Interviewer: The target is a muconolactone isomerase domain-containing protein from Pseudomonadota: MEFLVRLEFAFPDEETKNAIVAAERDAGNALQEQGVLLRIWRDPGQPANWTLWKAADATEFHTIFSGLPAFPYFRNVRIHPLASHPIDPGHQV

The starting nanobody, numbered sequentially along its chain, is: QVQLQESGGGLVQSGGSLRLSCAASRNDFDLNLDGWYRQAPGNQRELVASIFPDGSTFYVDSVKGRFTISRDIAENTVYLQMNSLNPEDTAVYYCKGFRLEGGKSLQYWGKGTQVTVSS

Predicted complex (target, then binder):
């Protein structure tokens, strides 16, 4: 399954932000190599991003997502599970 | 040692309601409760509902509209209100939490509470 996520982040101070962002980047890079984090975009002008995830189901997705270093600082999280569409059926096998 | 304790399970007839509770130690304010999972006999543990740090929620399709997750920050407790129960909801229900330790998010699980829905 694929999961489209929009989230915002709010850090309590600059020291925490710098430490967590570095760890989050490392985790994100590893997840991209595993084919779990497919795409990530900045939401322009906001402390927010859009991400596209691949996981077997919502349980696997949430297990990975809730383990992210930045997870305690996520705000306004919106998760959209996505199904295949007849025009593009092959990317969700 | 971290302890999560679920309660509120039991036997209920189809169409009935139950309210599950999961409490962390009152003195463990660093433990953040973030979700409910369930495991039926012969199945893998599956997500039911999650609650994020700002109070926003997510529900799997099979429970959406019937179950409600909520949190009492002062009591360090998370709840699952389960309405319109059917036999397919029969499972052991687990709560989950996390704690930041040394910049890492560590995951913790409750011991589980049995929910049985009779037809």
């Amino acid at each position: 399954m694929e999961f489209l996520v929009r989230l915002e982040f709010a850090f309590p101070d600059e020291e925490t932000k710098n430490a967590i962002v570095a760890a989050e980047r490392d985790a994100g890079n590893a997840l991209q190599e595993q084919g779990v984090l497919l795409r990530i975009w900045r939401d322009p002008g906001q402390p927010a991003n859009w991400t596209l995830w691949k996981a077997a189901d919502a349980t696997e997705f949430h297990t990975i997502f809730s383990g992210l270093p930045a997870f305690p600082y996520f705000r306004n999280v919106r998760i959209h599970p996505l199904a295949s569409h007849p025009i593009d059926p092959g990317h969700q096998v | 040692q971290v302890q999560l304790q679920e309660s509120g399970g039991g036997l209920v007839q189809s169409g009935g309601s139950l309210r599950l509770s999961c409490a962390a130690s009152r003195n463990d304010f660093d433990l953040n409760l973030d979700g409910w999972y369930r495991q039926a006999p012969g199945n893998q543990r599956e997500l039911v509902a999650s609650i994020f740090p700002d109070g926003s929620t997510f529900y799997v399709d099979s429970v959406k509209g019937r179950f409600t997750i909520s949190r009492d920050i002062a009591e360090n407790t998370v709840y699952l209100q389960m309405n319109s129960l059917n036999p397919e909801d029969t499972a052991v229900y687990y709560c989950k939490g996390f704690r930041l330790e040394g910049g890492k998010s560590l995951q913790y699980w409750g011991k589980g509470t049995q929910v049985t829905v009779s037809s």

Designer: All structures and binding changes here are computed predictions, not observations.

Interviewer: If the first trial makes D54S, S56P and S105E in the binder, do we lose affinity?

Designer: Yes, predicted affinity falls, so the starting design remains our baseline, the best so far. Its CDR2 Asp54 lies against target Arg75 and hydrogen-bonds to the Asn76 backbone. Binder Ser56 grazes target Val77, and CDR3 Ser105 rests on target Gly67. The variant cannot be placed reliably, leaving the cause open.

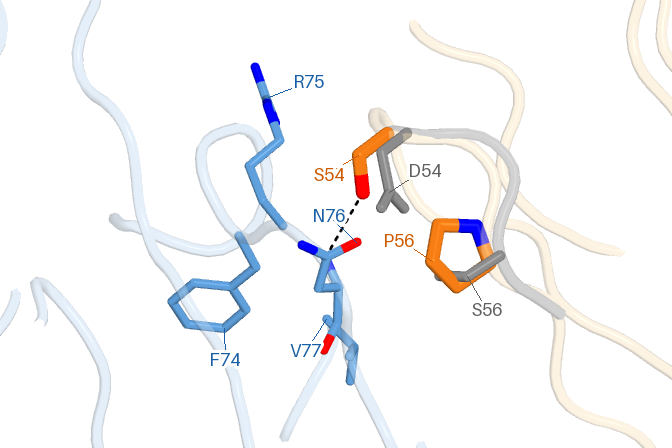
D54S and S56P near target Arg75, Asn76 and Val77, with old side chains gray, new ones orange and target residues blue. Here and below, any dashes link polar atoms that lie close in one sampled model; the text follows the consensus of the predictions, so the two can differ.

Interviewer: Are F29S, F98T and Q107H likely to hurt the interaction?

Designer: No, they are predicted to help, and all three carry forward. In CDR3, Phe98 lies against target Phe71 and Pro72, whereas Thr98 meets target Ser66. Binder His107 replaces glutamine's glancing contacts by nestling against target Thr63 and Ser66 and hydrogen-bonding to the Thr63 backbone. Binder Asp34 gains contact with target His62 and Phe71, and binder Ser105 bonds to the target's Leu68 backbone. Position 29 has no lasting contact either way. The added hydrogen bonds may contribute, but no swap is isolated.

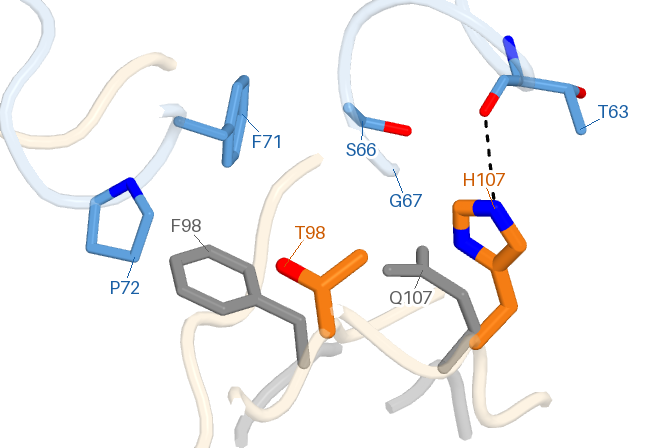
Q107H and F98T near target Thr63, Ser66, Phe71 and Pro72.

Interviewer: Does the S105A, H107Q variant bind less or more avidly than the baseline?

Designer: Less avidly, by prediction, so neither stays. Binder Ala105 still touches target Gly67 but, lacking a hydroxyl, loses the bond to Leu68. Binder Gln107 keeps the backbone bond to target Thr63 without the ring's close fit against Thr63 and Ser66. Either loss could matter.

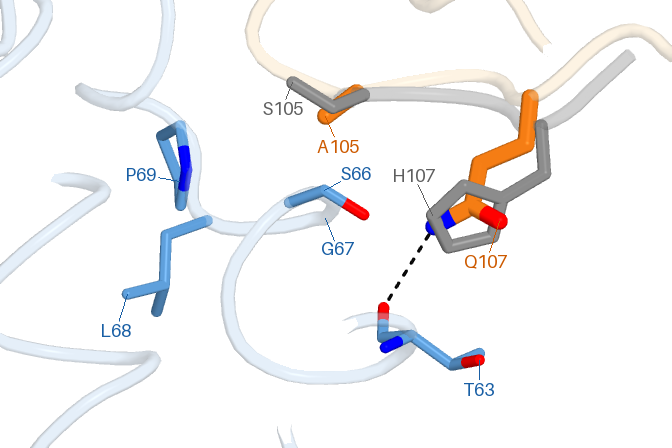
S105A and H107Q near target Thr63, Ser66, Gly67 and Leu68.

Interviewer: If we make P53S and G102N, do we lose affinity?

Designer: No, predicted affinity rises greatly, and both join the baseline. Binder Pro53 leans on target Phe71 and Pro72, while Ser53 hydrogen-bonds to the Pro72 backbone. Proline cannot donate a hydrogen bond, so serine may suit this spot better. Position 102 makes no persistent contact before or after, though an indirect contribution is possible. At target His62, binder Asp34 trades packing for a hydrogen bond, and binder Tyr37 loses one.

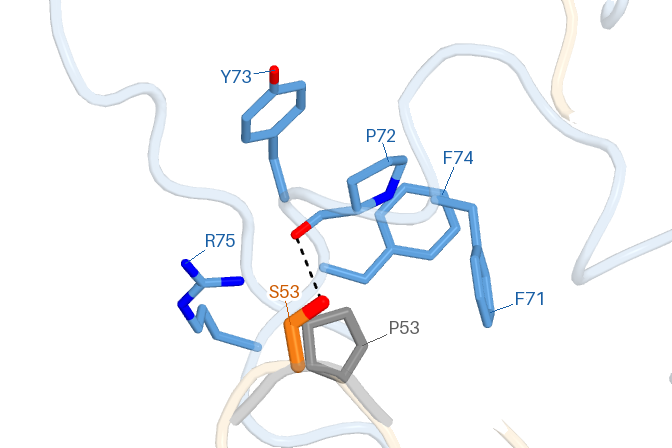
P53S near target Phe71, Pro72 and Arg75.

Interviewer: Are D54Y, S56I and T57L likely to hurt binding?

Designer: Yes, predicted binding suffers badly, and the baseline stands. There, binder Asp54 and Ser56 bond to the backbone of target Asn76 and Val77 respectively, while binder Thr57 only brushes Val77. The variant has no dependable pose. Bulkier, greasier side chains may fit poorly against this loop's polar backbone.

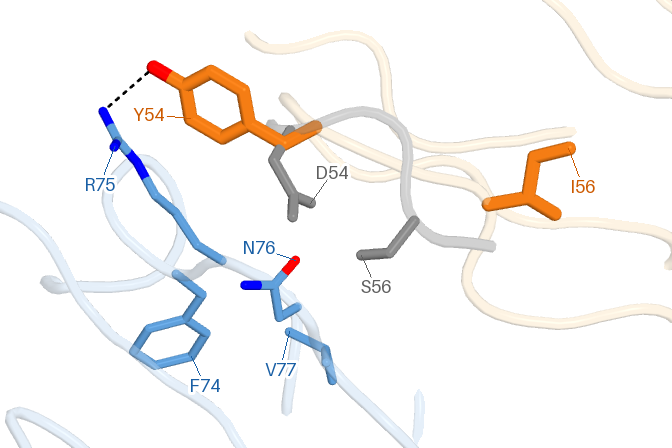
D54Y and S56I near target Arg75, Asn76 and Val77.

Interviewer: Does the S53P, S56N variant bind less or more avidly?

Designer: Far less avidly in the predictions, so both are dropped. Binder Pro53 regains contact with target Phe71 and Pro72 but gives up the backbone bond. Binder Asn56 only skims target Asn76 and Val77, losing serine's bond to Val77. This suggests that the backbone bonds matter, without separating their contributions.

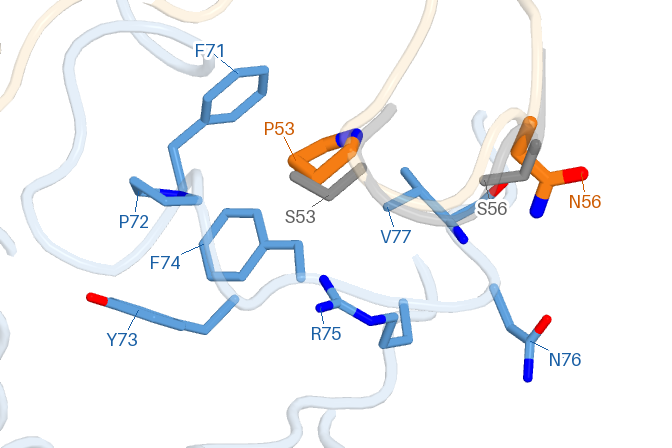
S53P and S56N near target Phe71, Pro72, Asn76 and Val77.

Interviewer: If we make G103L, do we lose affinity?

Designer: No, predicted affinity is about the same, and the baseline keeps glycine. CDR3 Gly103 hardly reaches target Ala23 and Pro69, while leucine settles against target Ala19 and Ala23. Binder Tyr37 also replaces Asp34 in bonding to target His62. The extra hydrophobic contact brings no evident net benefit.

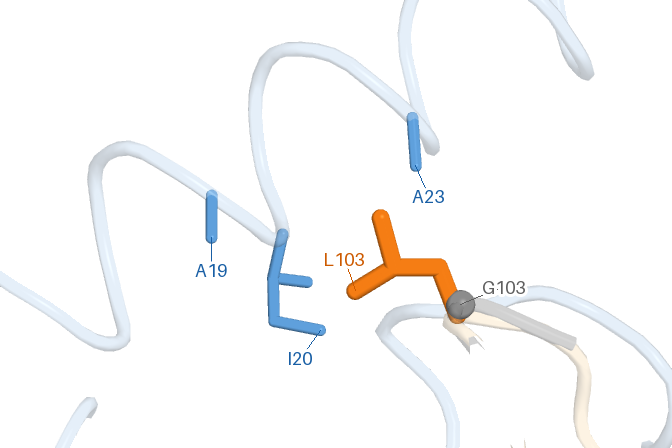
G103L near target Ala19, Ile20 and Ala23.

Interviewer: Is L33I likely to hurt the interaction?

Designer: No, it is predicted to help, and Ile33 enters the baseline. Neither side chain at this CDR1 position consistently touches the target, so the contacts don't explain the gain.

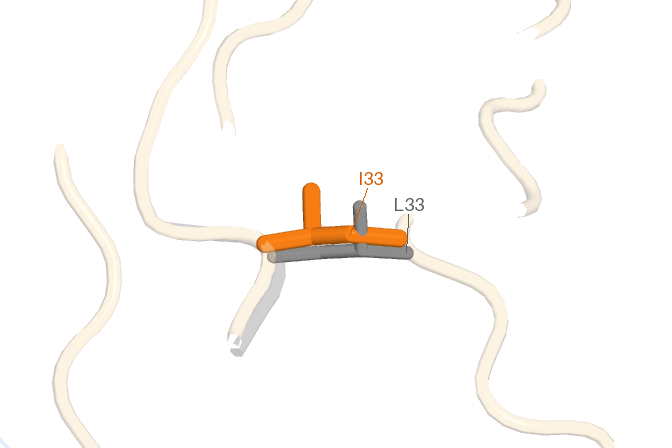
L33I, with no target residue close enough to be drawn.

Interviewer: With S56G, F58V and S105T, is binding less or more avid?

Designer: Far less avid, as modelled, so none is kept. Binder Gly56 loses serine's contact with target Asn76 and bond to Val77. Binder Phe58 spans target Ala58, Ile79 and Pro81, whereas valine scarcely reaches Ile79. Binder Thr105 bonds to the backbone of target Gly67 instead of Leu68. Binder Phe52 also loses contact with target His62 and Ile79. Trimming CDR2 may loosen this whole patch, despite a new bond from binder Ser53 to target Arg75.

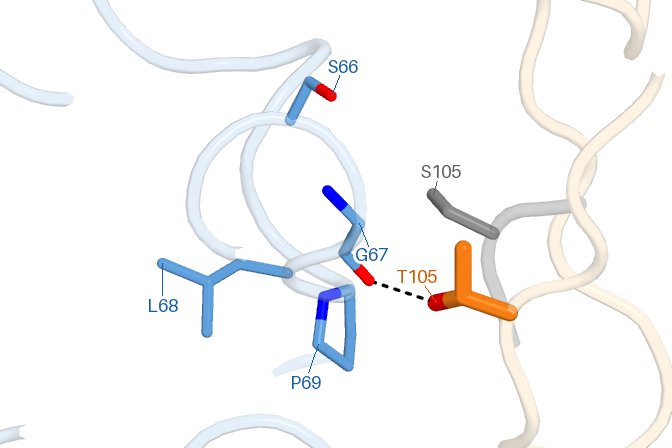
S105T near target Ser66, Gly67, Leu68 and Pro69.

Interviewer: If we make S56Y and F58V, do we lose affinity?

Designer: Yes, predicted affinity falls sharply, and the baseline holds. No trustworthy pose emerges. Tyrosine may be too large where binder Ser56 meets target Asn76 and Val77, and valine too short to cover target Ile79 and Pro81. Both trials containing F58V fare badly, but both also change position 56.

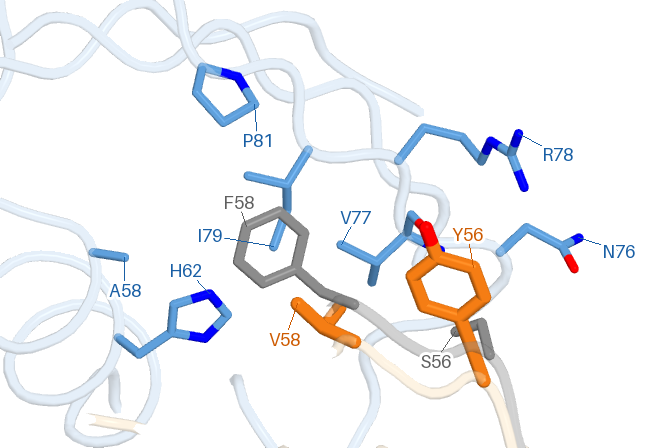
S56Y and F58V near target Asn76, Val77, Ile79 and Pro81.

Interviewer: Is D54W alone likely to hurt?

Designer: Yes, weaker binding is predicted, so Asp54 stays. Tryptophan still lies against target Arg75 but loses the bond to the Asn76 backbone. Aspartate's negative charge may also complement the arginine, something a neutral ring would only partly replace.

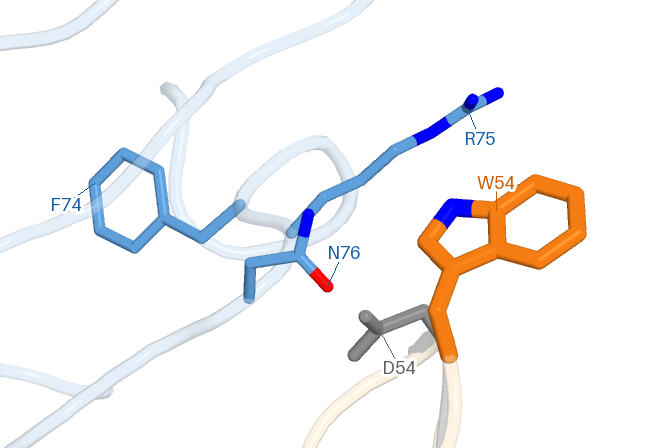
D54W near target Phe74, Arg75 and Asn76.

Interviewer: Does the F58N variant bind less or more avidly than the baseline?

Designer: It is expected to bind less avidly, so Phe58 remains. Asparagine keeps contact with target Ile79 but loses target Ala58 and Pro81. These three form a nonpolar patch, which a broad aromatic ring probably covers better than a small polar amide.

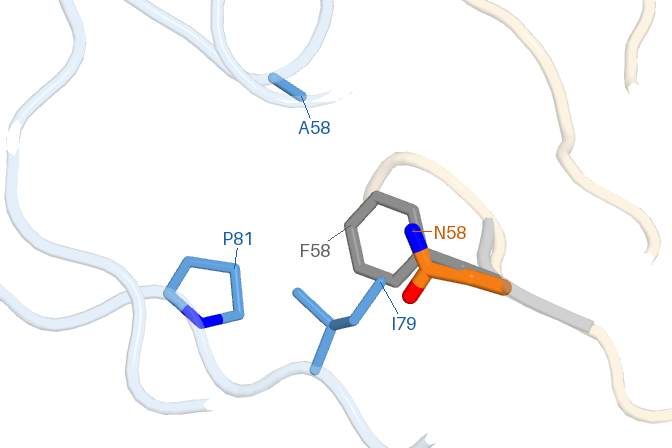
F58N near target Ala58, Ile79 and Pro81.

Interviewer: If we make K96H, do we lose affinity?

Designer: Yes, computed affinity falls, and we keep Lys96. This CDR3 lysine hydrogen-bonds to Ser66 on a target helix, which the shorter histidine only grazes, so reach may matter. Other contacts shift too: binder Tyr37 gains bonds to target His62 and Thr63, while binder Phe52 loses contact with His62 and binder Ser56 loses its bond to target Val77.

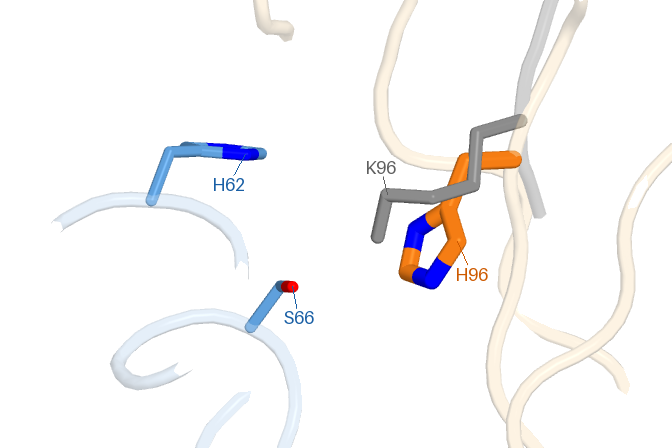
K96H near target His62 and Ser66.

Interviewer: Are F52Y, S53R and L100M likely to hurt the interaction?

Designer: Yes, they are predicted to weaken it, leaving the baseline unchanged. Binder Tyr52 retains target Phe65, Phe71 and Val77 but loses His62 and Ile79. Binder Arg53 keeps the backbone bond to target Pro72 and also presses against it. Binder Met100 contacts that same proline, where leucine meets target Pro69. Binder Asp34 and Ser50 lose bonds to target His62, although binder Tyr37 gains one. The added bulk in CDR2 may disturb the fit, but no single swap can be blamed.

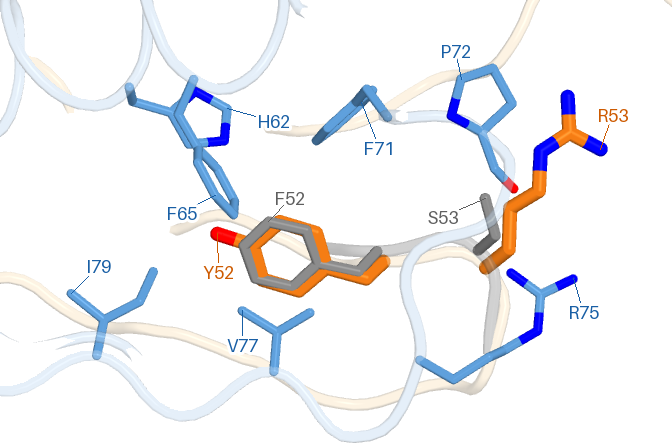
F52Y and S53R near target His62, Phe65, Phe71, Pro72 and Ile79.

Interviewer: Does the T98D variant bind less or more avidly?

Designer: Far less avidly, by prediction, so Thr98 stays. Threonine sits against target Ser66, while aspartate only brushes Ser66 and Phe71. Binder Asp34 and Ser105 lose their bonds to target His62 and Leu68, and binder Leu100 leaves target Pro69. A negative charge may be costly to shield from water here, unsettling CDR3.

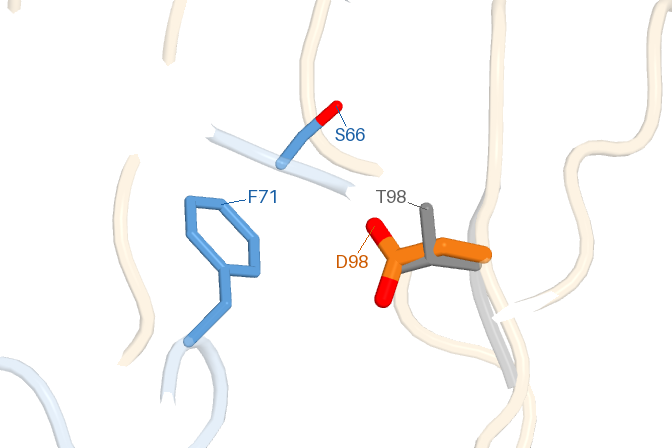
T98D near target Ser66 and Phe71.

Interviewer: If we make F52S, do we lose affinity?

Designer: Yes, predicted affinity drops steeply, and Phe52 is retained. Its ring contacts target His62, Phe65, Phe71, Val77 and Ile79. The serine variant has no reliable placement, but such a small polar side chain would presumably leave this largely hydrophobic site unfilled.

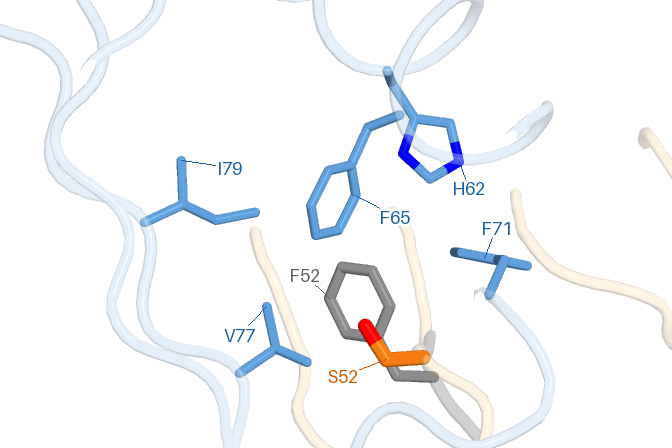
F52S, laid onto the earlier design's pose, near target His62, Phe65, Phe71, Val77 and Ile79.

Interviewer: Which design is best overall?

Designer: The one carrying F29S, L33I, P53S, F98T, G102N and Q107H, with a confidently modelled interface and far better predicted binding than the start: QVQLQESGGGLVQSGGSLRLSCAASRNDSDLNIDGWYRQAPGNQRELVASIFSDGSTFYVDSVKGRFTISRDIAENTVYLQMNSLNPEDTAVYYCKGTRLENGKSLHYWGKGTQVTVSS

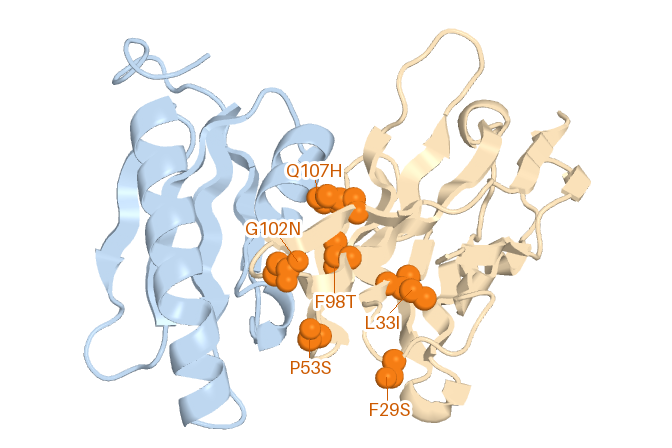
The whole final complex, with the target pale blue, the binder pale orange and side chains that differ from the start as orange spheres.

Interviewer: What does this target want from a binder?

Designer: The predictions favor hydrophobic rings alongside short polar side chains that bond to the target's backbone. In CDR2, that means Phe52 for the site around target Phe65 and Phe71, and Phe58 over target Ile79 and Pro81. Binder Ser53, Asp54 and Ser56 supply the bonds to target Pro72, Asn76 and Val77, though the evidence for both serines comes from combined swaps.

In CDR3, they favor long Lys96 and compact, neutral Thr98 at target Ser66. Less certainly, they favor a serine hydroxyl at binder position 105 for target Leu68 and a histidine ring at 107 for target Thr63. Binder Ile33 helps without steady contact. Framework Tyr37 and Leu47 rest on target Thr59, and binder Asp34 and Ser50 bond to target His62, but no trial varies them.

The predictions argue against shrinking either phenylalanine, crowding the CDR2 turn with bulky residues, or placing aspartate at binder position 98.